Editing a minibinder against a B3/B4 domain

A tyrosine on a surface loop, set among basic and aliphatic side chains, marked the site studied here. The target was a B3/B4 tRNA-binding domain-containing protein from Eubacteriales, and the binder was a 65-residue miniprotein. All structures and outcomes below were predicted by computation, and none was checked by experiment.

Target sequence: MDIRIDAAWKAACPGAALGCLFSRVKVETDCPDLQKEMEQSLEKIAGNLRRDEIVALPRIRDAREGYRAAGKDPHRYRSSCEAMLRRITSGKGLYRINNVVDCNNIVSVESGFSLGTYDTARLTGGVVWQIAPEGTRYPGIGKEEINVEFLPALRDGAGFFGNPSSDSTRAMIRPESQEVLLVIYSFGGADGLESALCRAEELFAIHCGAEEMRRRIIRNDG

Starting binder: MRELRIKIRNVEAALALIGQAGFGVDLDYDPATGIATLRPDPDQSPEAQERAPRLIEWLAEEFRQ

Co-folded model of the target and the binder:
């Protein structure tokens, strides 16, 4: 599967980079060891971060600047990592979804990057990270369509399917998912992506039955 | 819209949808009563919070016992 960053998006956001991890996984919803690991990670974050400090975190700041460069108001459109950190610092913790998504979220809140993990059986052809055109929408929950126009979003041969704020339900992780693509969205260069990918590999190996893991870092449009 | 309370079936499936798609809905579940409280999530984007009332109505219809 080819992955690239659109030239116009890279020009608007020179720091645009992706950390990518391909893996086979076994999706499970009852994973007590992972639950303990998440609780420890969240407790450490809540003990060392105040809510008013979140927007000053380097990778949160980078994401907010990237949204502005794409034409989106970062006061109205919040990346997933920023939203999760707000939830943690408010004492609400994170939802437990399944082992694969929980690992995604641990890496996100620990690193400050927003991440998405996608079922590759639901993707077609190559993936491009680009500014979504005016009027772009994709399926949400129920009959909802999410307006993603001007968000820096991922598309494949079938259309857009994810962005750092909200994902389409098309490629979400399901109990039958077997092969996944974890994407780390950087707006501030490739620094830190190797460490975040290493953490994702560790968690996938321990908690997701991971096999055939391959990593890539994408920093050029091709 | 403030909040909506339902006796929920399959709370795990409802959480999987809310948690993966980055929607502006918060679900607070009481396992002793089986009641879920659905409300806009103040930690999500203001844009997502504006979409939350329609999503809350849909989730309530889909997951009510």

Each round edited the working design, meaning the best so far, and was compared with it. All edits were to the binder.

1. E50R reversed the charge of a residue in the second helix that formed a salt bridge with target R76. The edit brought a decline in predicted binding. The new arginine found no lasting partner, probably because an attraction had given way to repulsion between like charges.

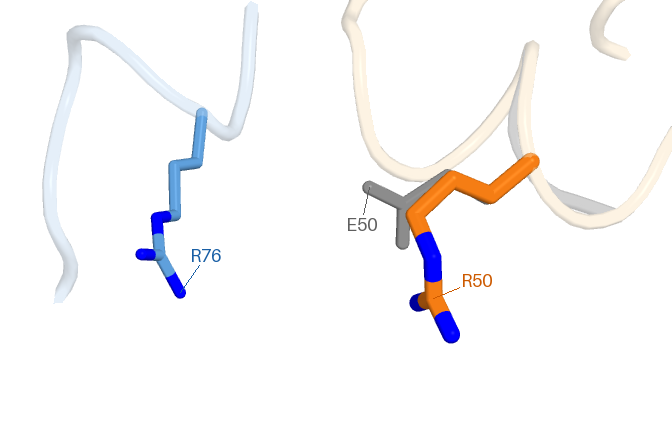
E50R beside target R76, with the old side chain in gray, the new one in orange and target residues in blue. Throughout, dashed lines are the polar contacts of just the one model drawn; some don't hold up in repeat predictions, and the text doesn't count them.

2. G19L and E50Y came together. G19, in the first helix, grazed target I97, while E50 paired with target R76. As a result of the edits, predicted affinity was reduced. L19 only brushed target I97, V101 and N105, Y50 made no stable contact, and binder Q20 shifted toward target D167. The missing salt bridge was a plausible cause, though the leucine may have contributed.

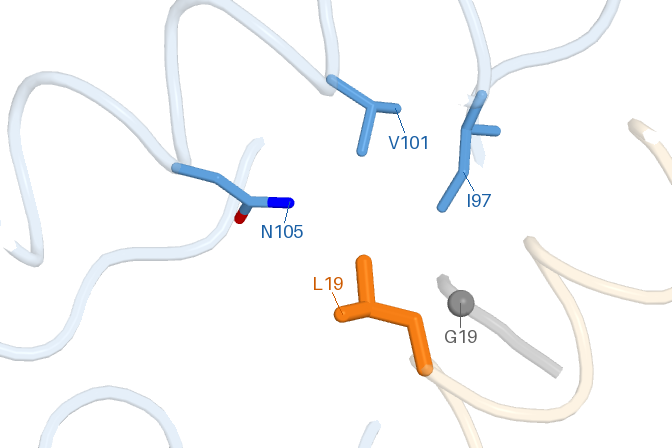
G19L with target I97, V101 and N105.

3. Q20L and L55K changed both helices. Q20 lay against target V101, M172 and I173, hydrogen bonding to the I173 backbone, and L55 rested on target E144. The variant looked like a far worse binder than the working design in the prediction. It could not be placed reliably on the target, so neither edit could be singled out.

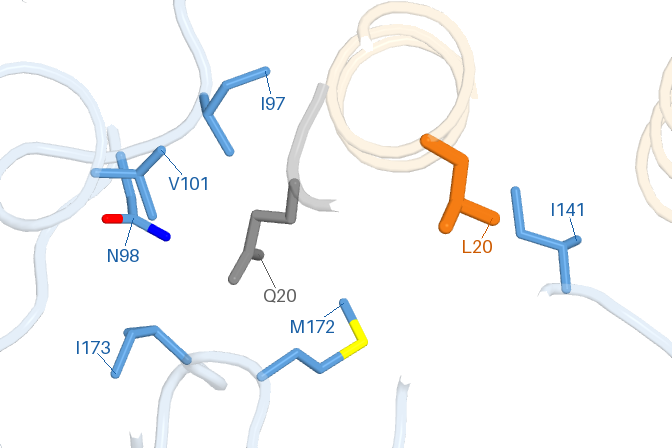
Q20L, laid onto the earlier design's pose, with target I97, V101, M172 and I173.

4. L27Y altered a second-strand residue whose backbone hydrogen bonded to target Y95, and E50D shortened the partner of target R76. The predicted outcome for engagement of the target was essentially no change. D50 kept the salt bridge, suggesting that charge mattered more than length. Y27 leaned on Y95, perhaps offsetting the loss of both the backbone bond and binder L15's contact with that ring.

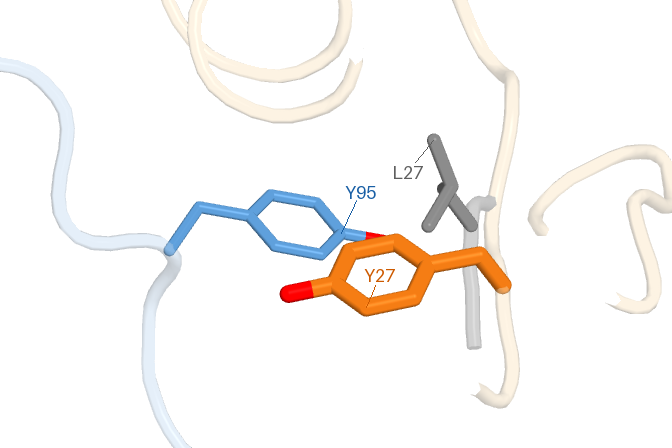
L27Y with target Y95.

5. A16S added a hydroxyl to a first-helix residue in light contact with target I97 and M172. The edit seemed to help predicted binding and was carried forward. S16 remained peripheral, now also brushing target I173. Elsewhere, binder S45 gained a hydrogen bond to the target R76 backbone, and binder F23 left target G140 and I146. The serine's own contacts did not explain the gain, which may have come from a resettling of the binder.

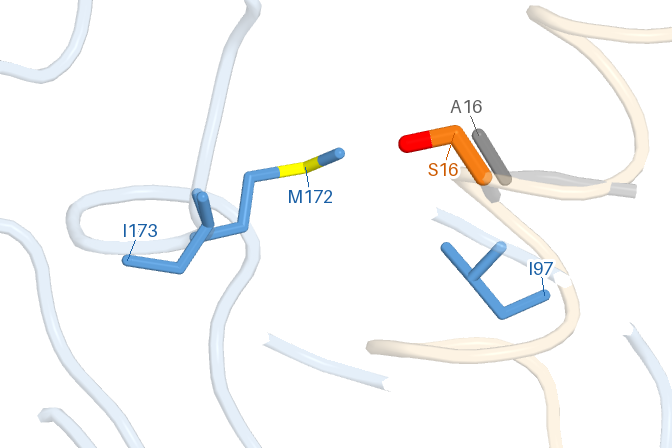
A16S with target I97, M172 and I173.

6. S45H enlarged a loop residue that hydrogen bonded to the target R76 backbone and nestled against target Y77 and R78. With the histidine came a large decline in predicted binding. It touched the same residues but lacked the hydrogen bond. A small hydroxyl probably fitted this close approach to the backbone better than a ring.

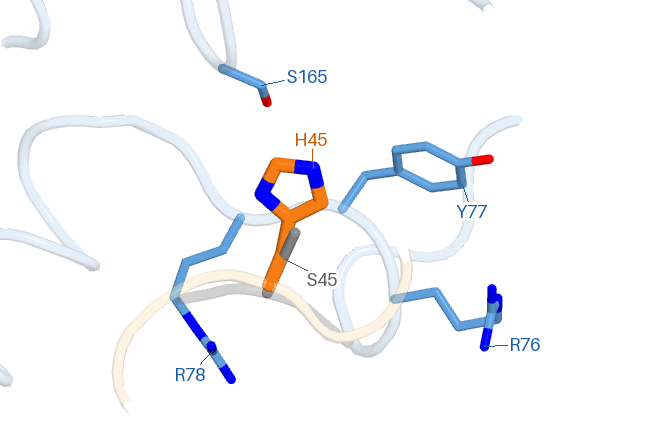
S45H with target R76, Y77 and R78.

7. W58F trimmed a second-helix ring that covered target I141 and G142. As a result, predicted affinity was neither appreciably gained nor lost. F58 reached the same residues, so the extra bulk of tryptophan appeared unnecessary.

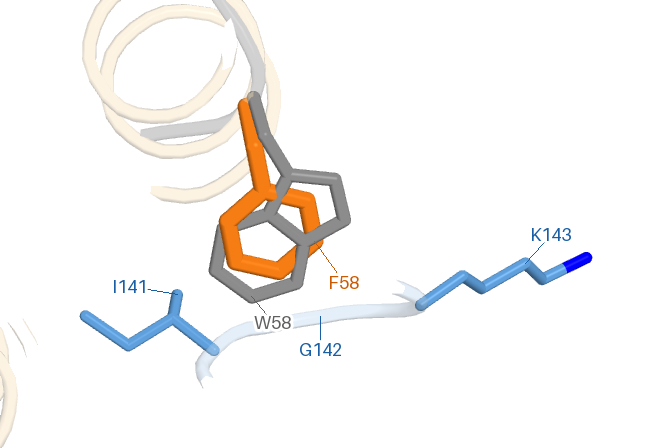
W58F with target I141, G142 and K143.

8. Q20V was paired with R51Y. Q20 still hydrogen bonded to the target I173 backbone beside V101 and M172, and binder R51, in the second helix, formed a salt bridge with target E144. The modelled variant looked like a much poorer binder than the working design. No dependable placement emerged. Valine could not make the side-chain hydrogen bond, nor tyrosine the salt bridge, and either loss might have been responsible.

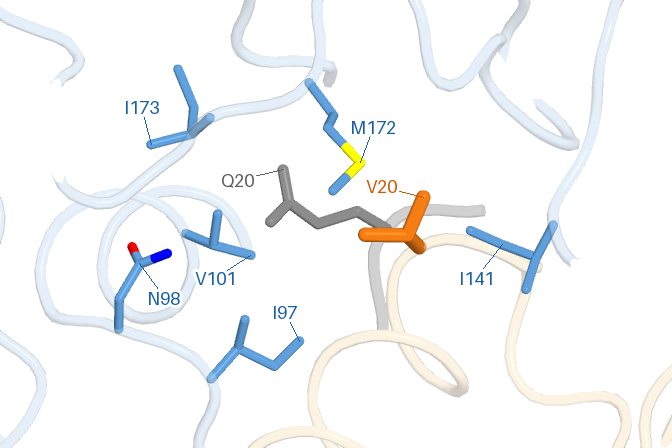
Q20V with target I97, V101, M172 and I173.

9. D26Y and Q44E were made together. D26, on the second strand, formed a salt bridge with target R87 and a hydrogen bond with Y95, while the backbone of loop residue Q44 bonded to target R78. The predicted outcome for engagement was a large loss. Y26 only skimmed target R87, K92 and Y95, and E44 skimmed R78, A83 and R87. Binder I18 and Q20 gained contacts with target Y95 and I97, respectively, but these apparently could not replace the polar anchors.

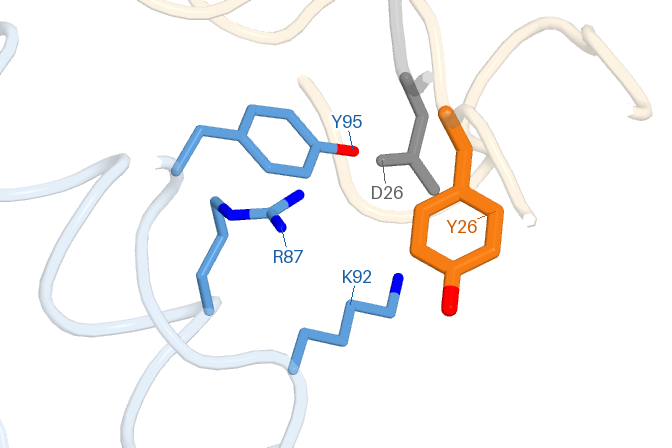
D26Y with target R87, K92 and Y95.

10. E47D was combined with W58F. E47, in the second helix, lay against target R76 and Y77 and shared a backbone hydrogen bond with R76; W58 covered target I141 and G142. The pair seemed to help predicted binding, and both edits were kept. D47 retained the backbone bond and the Y77 contact, while F58 rested on G142. Binder S16 now hydrogen bonded to the target I97 backbone and binder I18 met target Y95, as the first helix drew away from target M172. Since W58F alone had been neutral, the gain probably depended on E47D, alone or in combination.

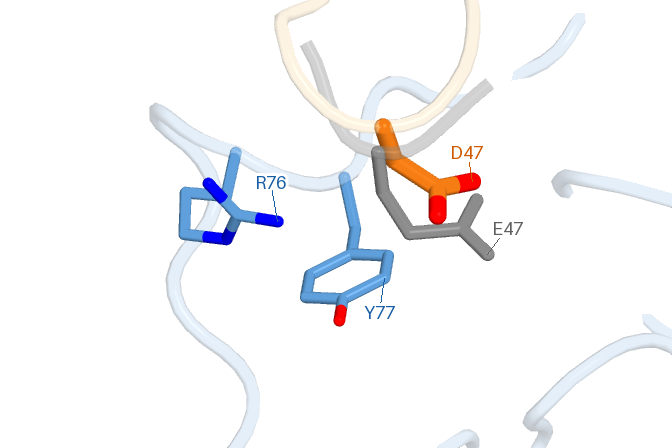
E47D with target R76 and Y77.

11. F23W and G24M enlarged neighboring loop residues. F23 by now sat among target M84, R87, L94 and Y95, and G24 had no persistent contact. Introducing the pair improved predicted binding, and both edits entered the working design. W23 kept those neighbors and also reached target I97, M24 grazed target E144, and binder R51 gained a salt bridge to E144. The larger ring may have filled this mostly nonpolar pocket better, although its effect was not separated from the methionine's.

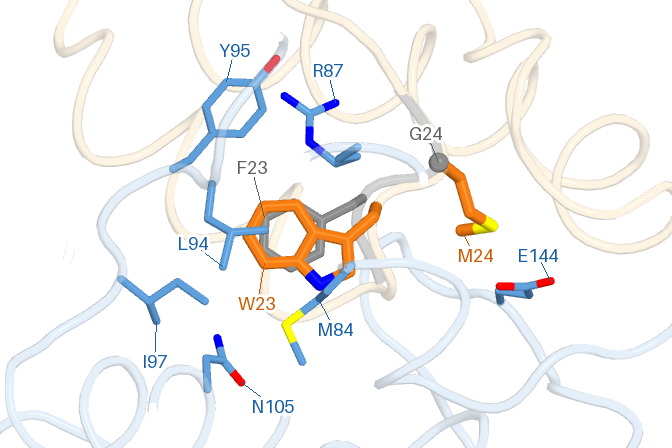
F23W and G24M with target M84, R87, L94, Y95, I97 and E144.

12. G19F placed a ring where glycine had only grazed target I97. As a result, much predicted affinity was lost. F19 did press against I97, but binder Q20 and W23 both lost touch with it. The ring probably crowded out its neighbors, a reading consistent with the decline that accompanied leucine here in round 2.

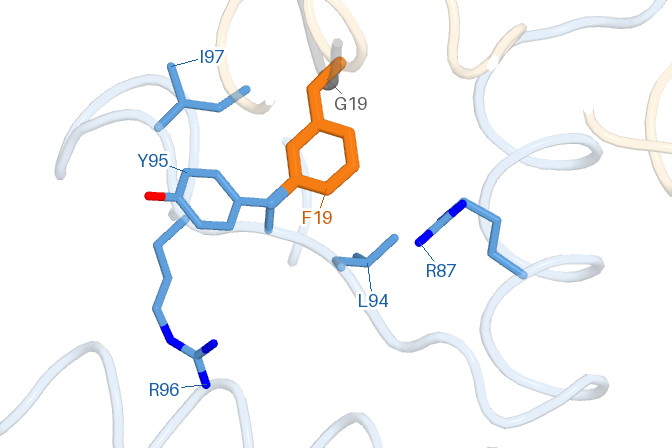
G19F with target L94, Y95, R96 and I97.

13. R54I and F58Y changed second-helix residues resting on target E144 and G142, respectively. In the prediction, the variant looked like neither a better nor a worse binder than the working design. I54 still met E144, and Y58 covered G142 and I141. Position 54 apparently supplied contact surface rather than a needed charge.

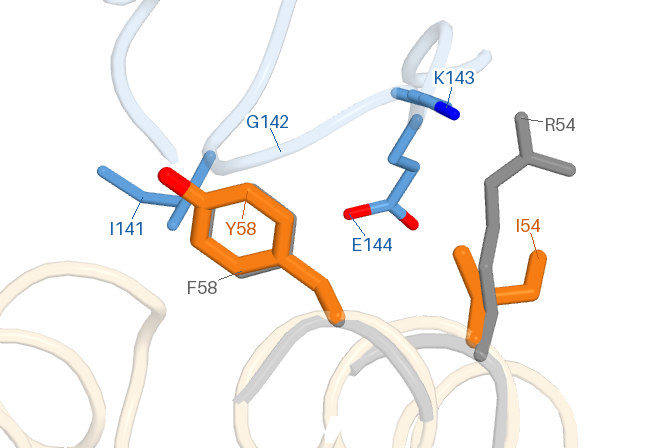
F58Y and R54I with target I141, G142, K143 and E144.

14. S16A and D47E reversed earlier edits. S16 touched target I97 and bonded to its backbone, while D47 touched target Y77 and shared a backbone bond with R76. The predicted outcome for engagement was little change. A16 lost the hydrogen bond but stayed against I97, E47 kept the aspartate's contacts, and binder Q20 regained its bond to target I173. The earlier gains may therefore have depended on context, perhaps mattering less with W23 and M24 present.

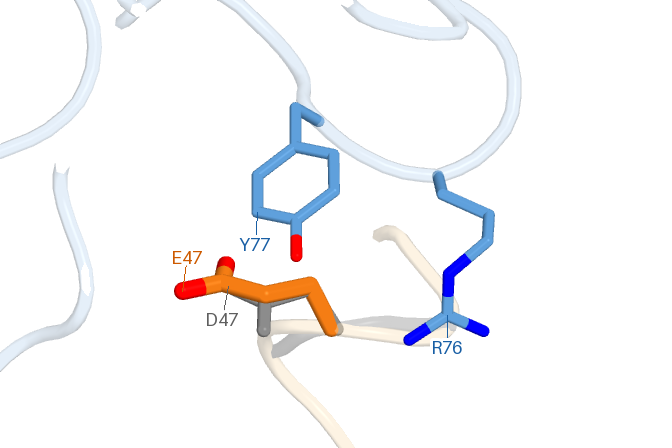
D47E with target R76 and Y77.

15. L15M altered a first-helix residue lying on target Y95, and D26Y replaced an acid bridging to target R87 and K92. The pair seemed neutral for predicted binding. M15 stayed on Y95, and Y26 lay against K92 without the salt bridges. The contrast with round 9 suggested either that Q44E had done the damage there or that this later design relied less on D26.

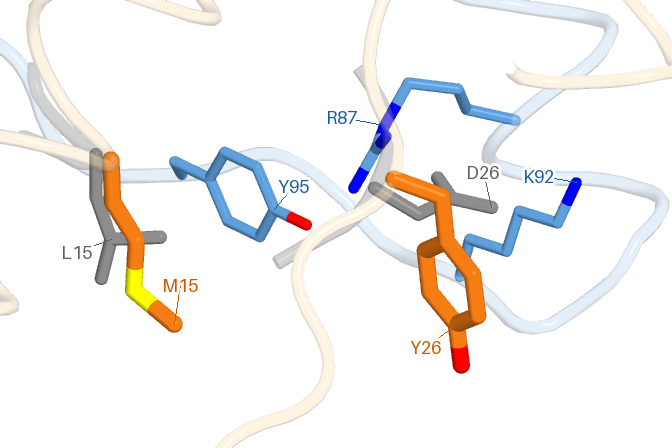
D26Y and L15M with target R87, K92 and Y95.

16. Q20K replaced a residue now resting on target I97, and E50D again shortened the partner of target R76. Introducing them gave no clear shift in predicted binding. K20 touched target I97, I141 and M172 and hydrogen bonded to the I173 backbone, while D50 kept the salt bridge. Like glutamine, lysine offered a flexible stem with a polar tip, which may explain why it was tolerated.

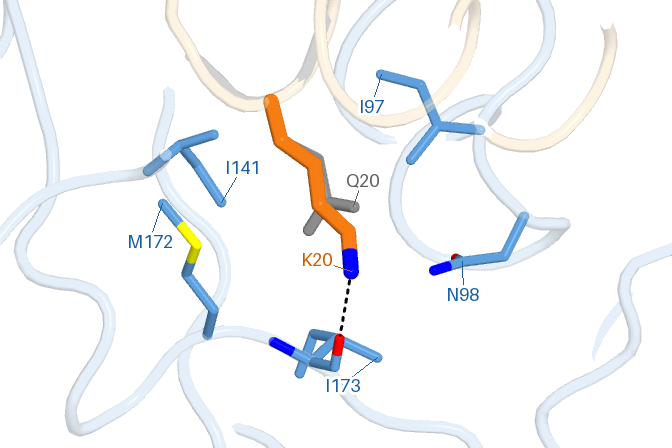
Q20K with target I97, I141, M172 and I173.

The best design overall came from round 11 and carried A16S, F23W, G24M, E47D and W58F. It was predicted to bind far better than the starting design, with a confidently modelled interface.

Final binder: MRELRIKIRNVEAALSLIGQAGWMVDLDYDPATGIATLRPDPDQSPDAQERAPRLIEFLAEEFRQ

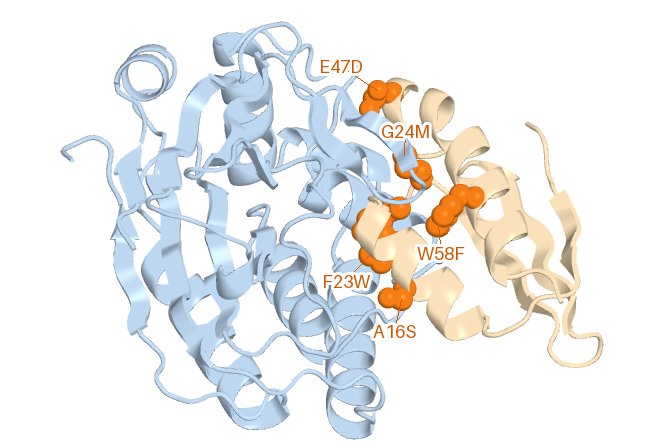
The final complex, with the target in pale blue, the binder in pale orange and side chains that differ from the start as orange spheres.

The predictions favored a large aromatic residue at binder position 23, lodged among target M84, R87, L94, Y95 and I97, with nonpolar residues at 15 and 18 against target Y95. Along target I141 to E144, they accepted any of the aromatics tried at binder position 58 and favored keeping binder R51 opposite E144.

On the target's basic face they favored acids: glutamate or aspartate at binder position 50 for target R76, and aspartates at 41 and 43, never edited, for target R87, K92 and R51. The acid at binder position 26 proved replaceable in a later design. Binder S45 and the backbone at 47 secured the target R76 main chain. The predictions disfavored bulk at 19 and 45 and a positive charge at 50. Less certainly, since these edits were only tried in pairs, they also disfavored Q44E and purely nonpolar residues at 20.